# Nanobody variants against a PAAR repeat-containing protein

The starting design is a nanobody that sits against loops and strands of its target, a PAAR repeat-containing protein from Burkholderiaceae. All structures and binding changes here are computational predictions, not observations.

Target: MGKALVCNGDETTTGGHVIATASTMFDGERRIALDREMATCGNCPGEHPIKGTGTDMDEDGRASVLDGDRVLCPCGKNHVKAHPDAGCSA

Starting design: QLQLVESGGGLVQAGGSLRLSCTASGSAYDMGWFRQGPGKEREFVAVILPDDGSTYYVDSVKGRFTISRDNAKNTLYLQMNSLKSEDTAVYYCAAVEDEENGIFAYWGKGTRVTVSS

Predicted starting complex, target first:
Amino acid sequence: MGKALVCNGDETTTGGHVIATASTMFDGERRIALDREMATCGNCPGEHPIKGTGTDMDEDGRASVLDGDRVLCPCGKNHVKAHPDAGCSA
Amino acid sequence: QLQLVESGGGLVQAGGSLRLSCTASGSAYDMGWFRQGPGKEREFVAVILPDDGSTYYVDSVKGRFTISRDNAKNTLYLQMNSLKSEDTAVYYCAAVEDEENGIFAYWGKGTRVTVSS
Repeated sequence: MGKALVCNGDETTTGGHVIATASTMFDGERRIALDREMATCGNCPGEHPIKGTGTDMDEDGRASVLDGDRVLCPCGKNHVKAHPDAGCSA
Repeated sequence: QLQLVESGGGLVQAGGSLRLSCTASGSAYDMGWFRQGPGKEREFVAVILPDDGSTYYVDSVKGRFTISRDNAKNTLYLQMNSLKSEDTAVYYCAAVEDEENGIFAYWGKGTRVTVSS
């Protein structure tokens, strides 16, 4: 069973959100996030990059972001969460 | 206990370059650079991952800054080109304590970079 793809505006486990504007791929009207795009964190100031692991669904070699992928912020507790209504997985 | 010591900061005119170094007392997992400008919160600058050497940058420094790492010397570098006044900050080296948890538990004391116009 694949993991759901994360999109711009999706939440993180610490209360942050995904800021993703780079891809041309959409799940409905929600833009799919790619590796190296940013998210905020409820525990850390500012934006931090997401390590995307969705190598099976990529844009020009840039992996997509899957449910549970790390946000590389100092607290170590921040992970992206796919929206409950996500229609795409990889 | 891992110790991190930054060096290479200084005063430079806009458009100039500096190279920061961070020497670790032993092997580290993820390593990165963060910075805190006057009156601002600390922000992410760049991270390099040990597994595949992947690099991550904040958008404002892409194309101008390059993070690199010499594992034989336990040394992290930040090459900063085309410096802008907005890059003025104390730059901190940070390292992940444990690969599994991802916590940046080790921090240097910082090195000051001042970019004058």

Numbering runs sequentially along each chain, not by an antibody scheme. Binder Phe34, Phe104 and Trp107 gather around target Pro74, while binder Asp30 pairs with target Arg70. Binder Leu49, Thr55 and Tyr56 cover a patch comprising target Asp35, Arg36, Pro49, Lys51 and Leu72. The binder's framework also places Glu41 against target Pro45, and Phe44 against target His48 and Pro49. Each variant is compared with its parent, the best design so far.

1. Q: What happens when binder phenylalanine 104 is mutated to valine?

A: Predicted affinity is much lower. Phe104, in the binding loop CDR3, rests against target Pro74, and their backbones share a hydrogen bond. With valine, no reliable complex emerges. A small, branched side chain probably covers the proline less well than a flat aromatic ring.

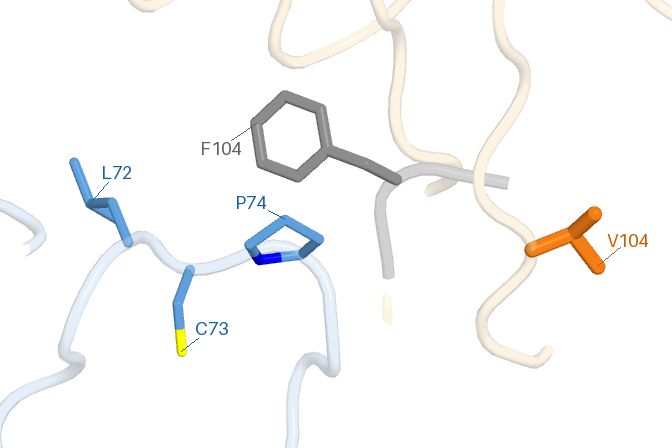
Phenylalanine 104 to valine, overlaid on the parent's pose, with the old side chain gray, the new one orange and target Leu72, Cys73 and Pro74 blue. Only one of the repeated predictions is pictured each time, with dashes for its possible hydrogen bonds; the text follows the consensus of the predictions, so the two can differ.

2. Q: How does mutating binder serine 54 to tryptophan fare?

A: It is predicted to diminish binding sharply. Ser54, in CDR2, only grazes target Arg36, and the variant cannot be placed with confidence. There is little contact to lose, so tryptophan's bulk may be the difficulty.

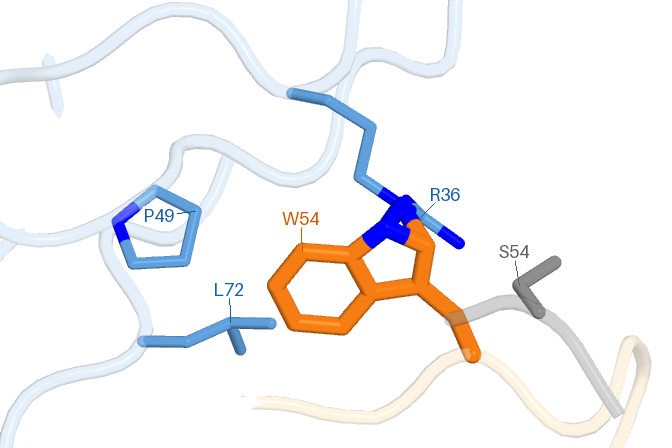
Serine 54 to tryptophan, with target Arg36, Pro49 and Leu72.

3. Q: What follows from changing binder tyrosine 56 to lysine?

A: Predicted affinity is far lower. Just beyond CDR2, Tyr56 hydrogen-bonds to target Asp35 and lies against target Arg36, Pro49, Lys51 and Leu72. The variant has no dependable pose, plausibly because lysine removes the ring and brings positive charge near positive target residues.

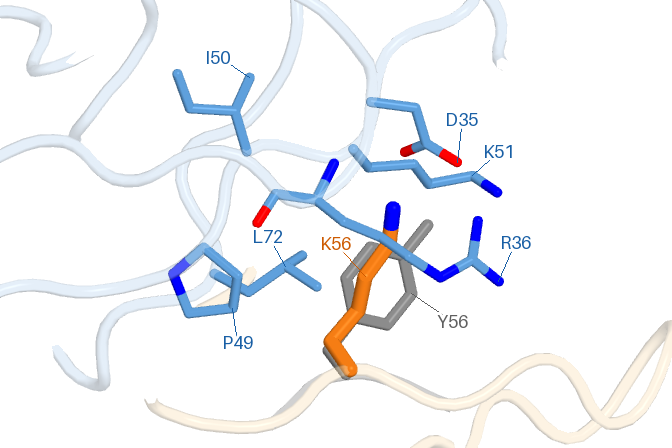
Tyrosine 56 to lysine, overlaid on the parent's pose, with target Asp35, Arg36 and Lys51.

4. Q: What is the effect of binder aspartate 30 to proline?

A: The mutation is predicted to diminish binding greatly. Asp30, in CDR1, forms a salt bridge with target Arg70. Proline lacks the charge and constrains the backbone, and either could explain why the binder's placement becomes uncertain.

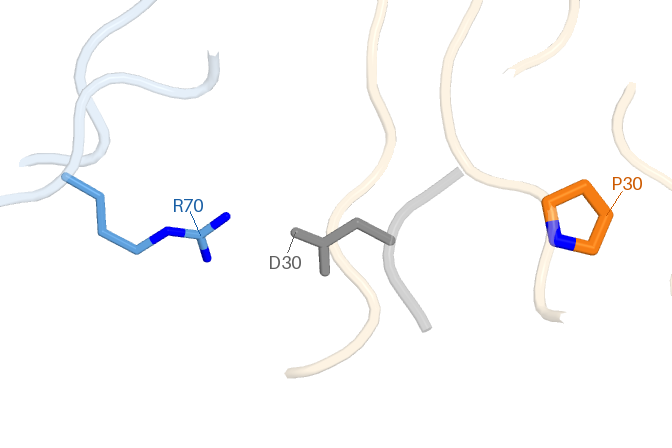
Aspartate 30 to proline, overlaid on the parent's pose, with target Arg70.

5. Q: What if the binder combines leucine 49 to proline, tyrosine 56 to lysine and phenylalanine 104 to arginine?

A: Much lower predicted affinity results, with no trustworthy pose. The variant replaces the leucine that leans on target Lys51, along with the rings against target Pro49 and Pro74. Lys56 is already damaging alone, so the cost of the other mutations is unknown.

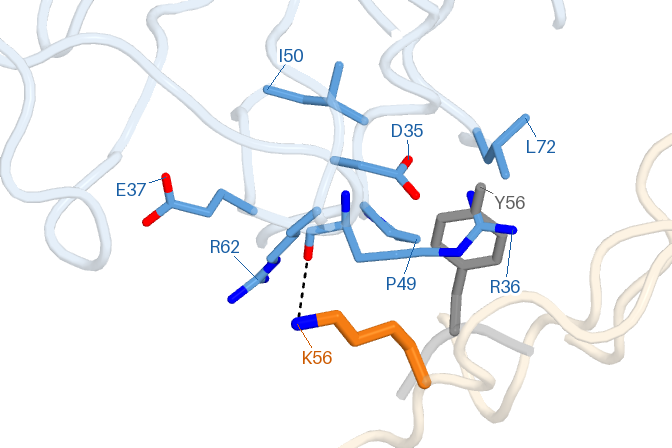
Tyrosine 56 to lysine, with target Asp35, Arg36, Pro49 and Leu72.

6. Q: How does binder aspartate 30 to histidine compare with the parent?

A: Its predicted affinity is far lower, and its position on the target is unresolved. Mostly neutral histidine presumably cannot replace aspartate's attraction to target Arg70.

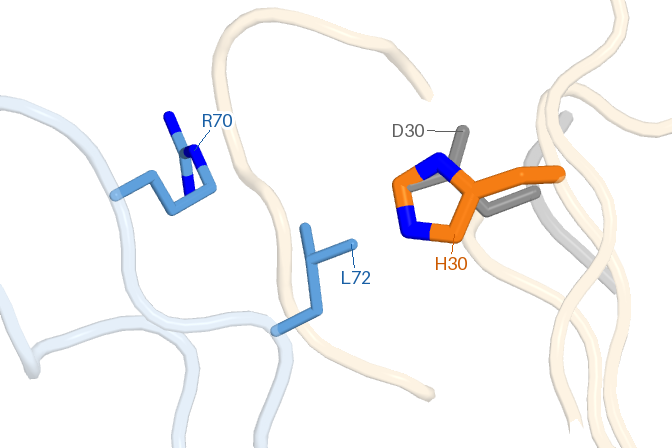
Aspartate 30 to histidine, with target Arg70 and Leu72.

7. Q: What comes of mutating binder leucine 49 to histidine, glycine 102 to serine and isoleucine 103 to tyrosine?

A: Together they are predicted to diminish binding severely. In the parent, Leu49 meets target Lys51, while Gly102 and Ile103 in CDR3 skim the target loop around Pro74 and Gly76. No convincing complex remains, and the loss cannot be assigned to any one mutation.

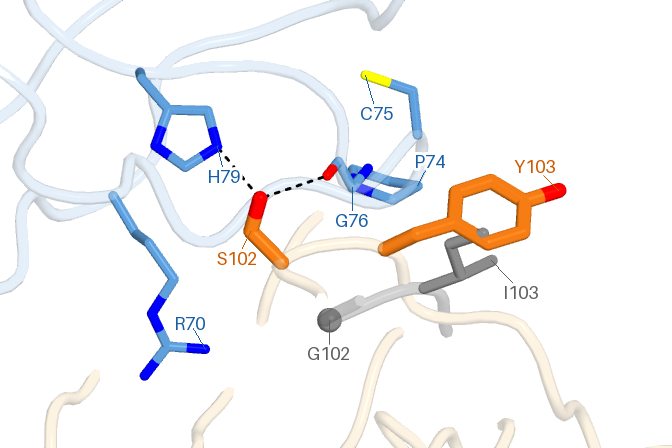
Glycine 102 to serine and isoleucine 103 to tyrosine, with target Arg70, Pro74, Cys75 and Gly76.

8. Q: What does binder tyrosine 56 to phenylalanine do?

A: Predicted affinity is much lower, with no reliable pose. Phenylalanine keeps the ring but lacks the hydroxyl that can bond to target Asp35. This suggests that the hydrogen bond matters, at least in this parent.

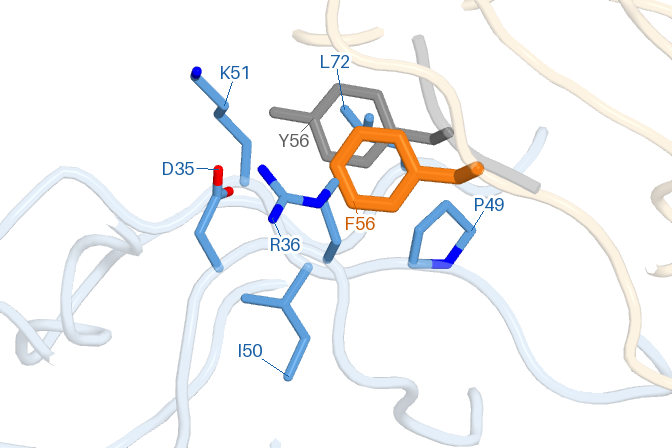
Tyrosine 56 to phenylalanine, with target Asp35, Arg36, Pro49 and Lys51.

9. Q: How does the binder respond to aspartate 52 to glutamate, threonine 55 to glutamate and tyrosine 56 to aspartate?

A: The combination is predicted to diminish binding greatly. In the parent, Asp52 brushes target Lys51 and Thr55 makes a backbone hydrogen bond to target Arg36. The variant finds no settled pose. Acids might seem suited to these basic neighbors, but probably cannot replace the packing of binder Tyr56.

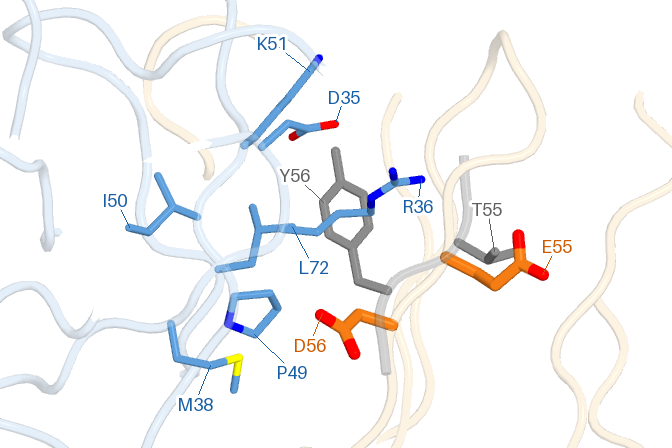
Tyrosine 56 to aspartate and threonine 55 to glutamate, with target Asp35, Arg36 and Lys51.

10. Q: What happens with binder phenylalanine 104 to tryptophan?

A: Predicted affinity is far lower. The parent's packing and backbone bond at target Pro74 give way to an uncertain placement. Since valine also fares badly, the site seems sensitive to size and shape, and aromatic character alone appears insufficient.

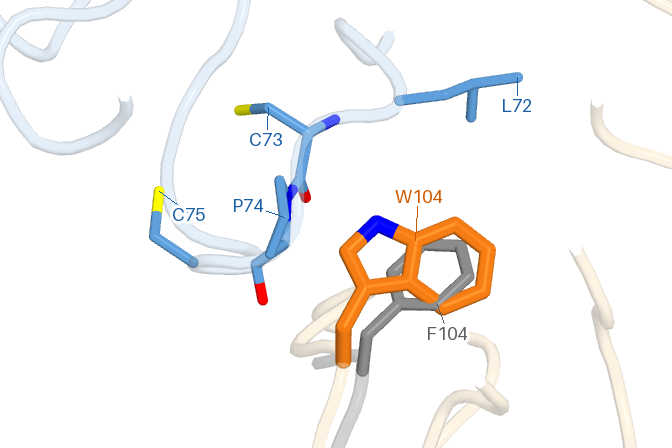
Phenylalanine 104 to tryptophan, overlaid on the parent's pose, with target Leu72 through Cys75.

11. Q: What results from changing binder aspartate 30 to tryptophan?

A: It is predicted to diminish binding, so the starting design remains the parent. Trp30 lies against target Cys73 and Pro74, but the salt bridge to target Arg70 disappears, as does binder Thr55's backbone bond to target Arg36. The new packing may explain why tryptophan costs less than proline or histidine.

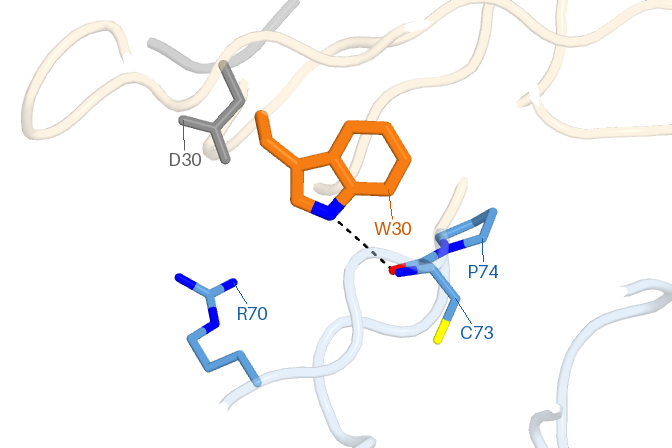
Aspartate 30 to tryptophan, with target Arg70, Cys73 and Pro74.

12. Q: How does binder isoleucine 103 to arginine fare?

A: Predicted affinity is much higher, and this variant becomes the parent. Ile103 scarcely reaches target Pro74, Cys75 and Gly76, whereas Arg103 settles against Cys75. No salt bridge appears, so the benefit may come from the reach of arginine's long, flexible side chain.

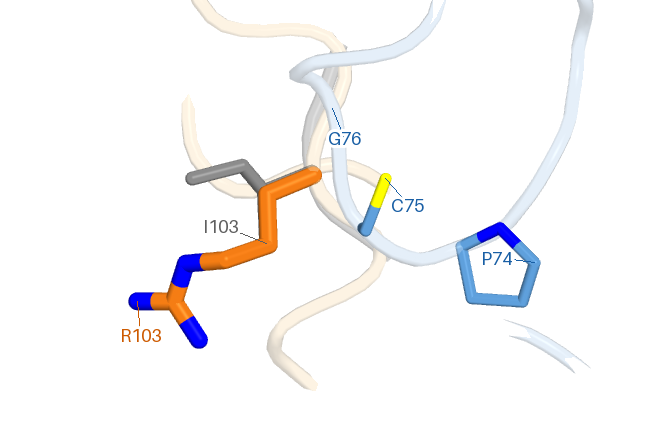
Isoleucine 103 to arginine, with target Pro74, Cys75 and Gly76.

13. Q: What is the effect of binder glycine 102 to glutamate?

A: The mutation is predicted to boost binding and is carried forward with Arg103. Glycine makes only glancing contact. Glu102 forms a salt bridge and a backbone hydrogen bond with target Arg70, presses against target Arg70 and Gly76, and hydrogen-bonds to target His79. Its length and negative charge appear well matched to this polar patch.

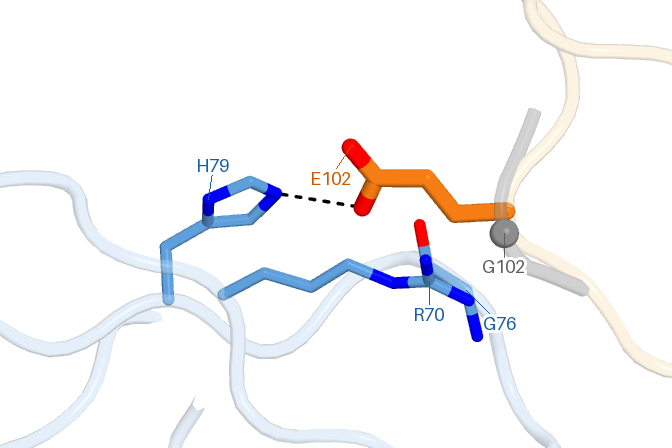
Glycine 102 to glutamate, with target Arg70, Gly76 and His79.

14. Q: What if the binder takes leucine 49 to glutamine, aspartate 51 to glutamate and serine 54 to glutamate?

A: Predicted affinity is far lower. In this parent, Leu49 rests on target Lys51 and Leu72, and binder Asp51 forms a salt bridge with that lysine. Gln49 merely grazes it, and neither new glutamate holds a steady contact. Binder Thr55 loses its bond to target Arg36, and binder Tyr56 its packing on target Arg36 and Pro49. New contacts with target Gly46, Ile50 and Leu72 apparently fail to compensate, though no single mutation can be blamed.

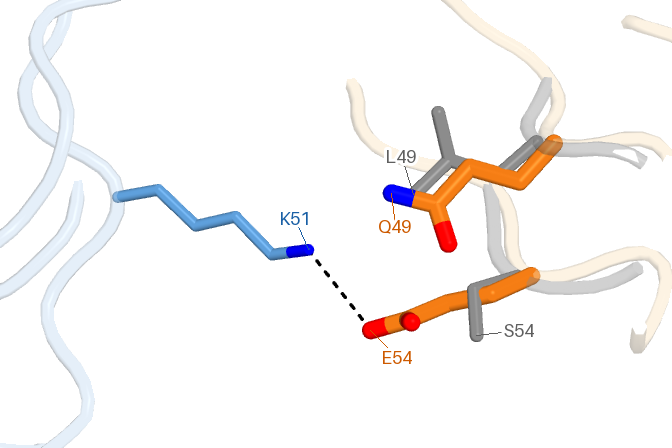
Leucine 49 to glutamine and serine 54 to glutamate, with target Lys51 and the parent overlaid on the new pose.

15. Q: What does binder alanine 28 to valine do?

A: Predicted affinity is essentially unchanged, and the parent is kept. Neither residue at this CDR1 position makes lasting contact with the target, which fits the neutral result.

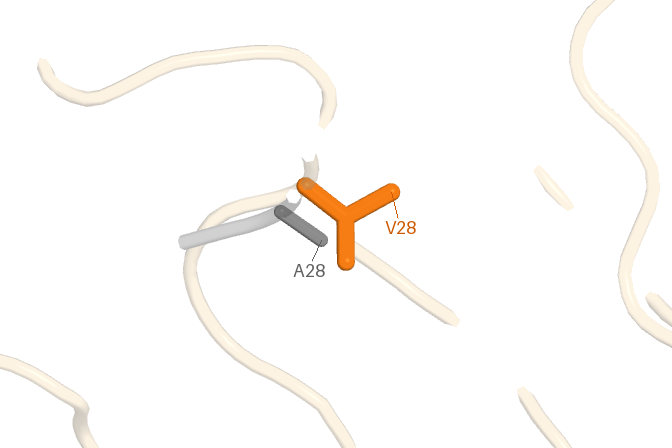
Alanine 28 to valine, with no target residue near enough to draw.

16. Q: What follows from binder aspartate 30 to leucine, tyrosine 56 to aspartate and glutamate 102 to asparagine?

A: These mutations are predicted to diminish binding sharply, leaving no dependable pose. They remove the acids paired with target Arg70 and the ring lying against target Pro49 and Leu72. Each loss could contribute, but their shares cannot be separated.

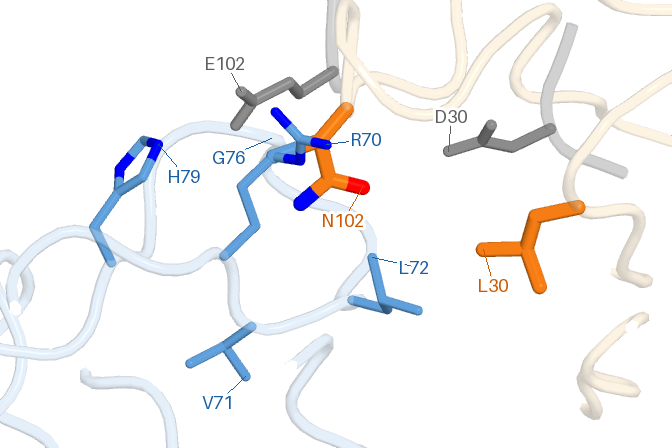
Glutamate 102 to asparagine and aspartate 30 to leucine, with target Arg70, Gly76 and His79.

17. Q: How does binder phenylalanine 104 to glutamate compare with the parent?

A: Its predicted affinity is much lower. Glu104 lies against target Cys75, while binder Ala105 takes over the packing and backbone bond at target Pro74. Binder Phe34 gains contact with target His48, but binder Glu102 loses its hold on target Arg70. CDR3 seems to slip along the target without its phenylalanine anchor.

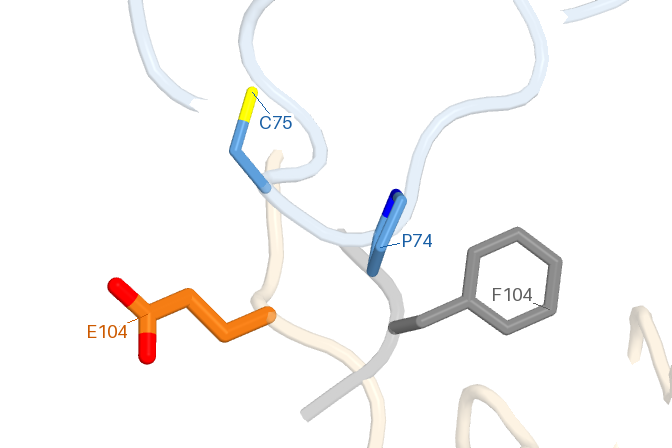
Phenylalanine 104 to glutamate, with target Pro74 and Cys75 and the parent overlaid on the new pose.

18. Q: What comes of binder proline 50 to phenylalanine, tyrosine 56 to phenylalanine and glutamate 97 to glycine?

A: The set is predicted to boost binding, and all three mutations are kept. Phe56 gives up the hydrogen bond to target Asp35 but still lies against target Arg36, Pro49, Lys51 and Leu72. Binder positions 50 and 97 have no steady target contact before or after. Elsewhere, binder Phe44 gains packing on target Met38, and binder Ser54 a hydrogen bond to target Lys51. Phe56 fares badly in variant 8, so the accompanying mutations or the inherited Glu102 and Arg103 may make the hydroxyl dispensable. The contacts do not reveal which mutation brings the gain.

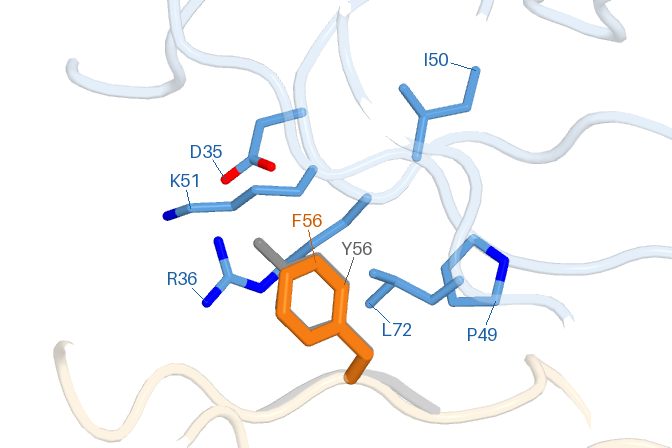
Tyrosine 56 to phenylalanine, with target Asp35, Arg36, Pro49, Lys51 and Leu72.

Variant 18 is the best overall, with far higher predicted affinity than the starting design. It differs from the start by Phe50, Phe56, Gly97, Glu102 and Arg103.

Final design: QLQLVESGGGLVQAGGSLRLSCTASGSAYDMGWFRQGPGKEREFVAVILFDDGSTFYVDSVKGRFTISRDNAKNTLYLQMNSLKSEDTAVYYCAAVGDEENERFAYWGKGTRVTVSS

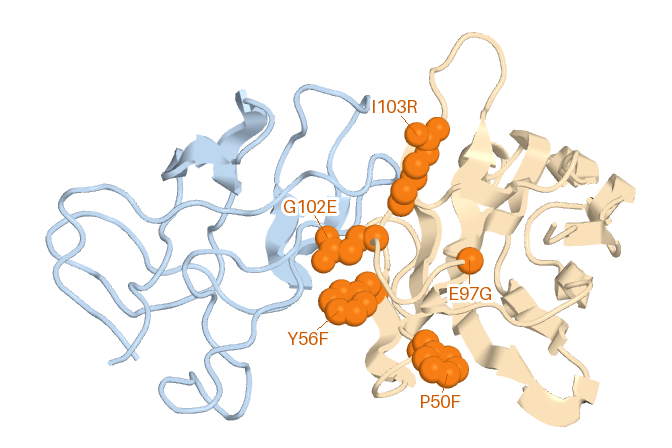
The final complex, with the target pale blue, the binder pale orange and side chains that differ from the start as orange spheres.

The predictions favor a binder that grips the target loop from Arg70 to His79. Phenylalanine suits binder position 104, joining Phe34 and Trp107 around target Pro74. Acidic side chains at binder positions 30 and 102 pair with target Arg70, and a long arginine at binder position 103 reaches target Cys75.

On the neighboring patch, they favor an aromatic ring at binder position 56: tyrosine in the starting context, with phenylalanine accommodated in the final one. Binder Phe44 covers target Met38 and Pro49, and binder Thr55 keeps its backbone bond to target Arg36. Target Lys51 is met by binder Leu49, a small polar Ser54 and a CDR2 aspartate, which is Asp52 in the final design.

The predictions argue against replacing binder Phe104 or Asp30, putting a charge at position 56, crowding position 54 with tryptophan, or assuming that a mutation behaves alike in every parent.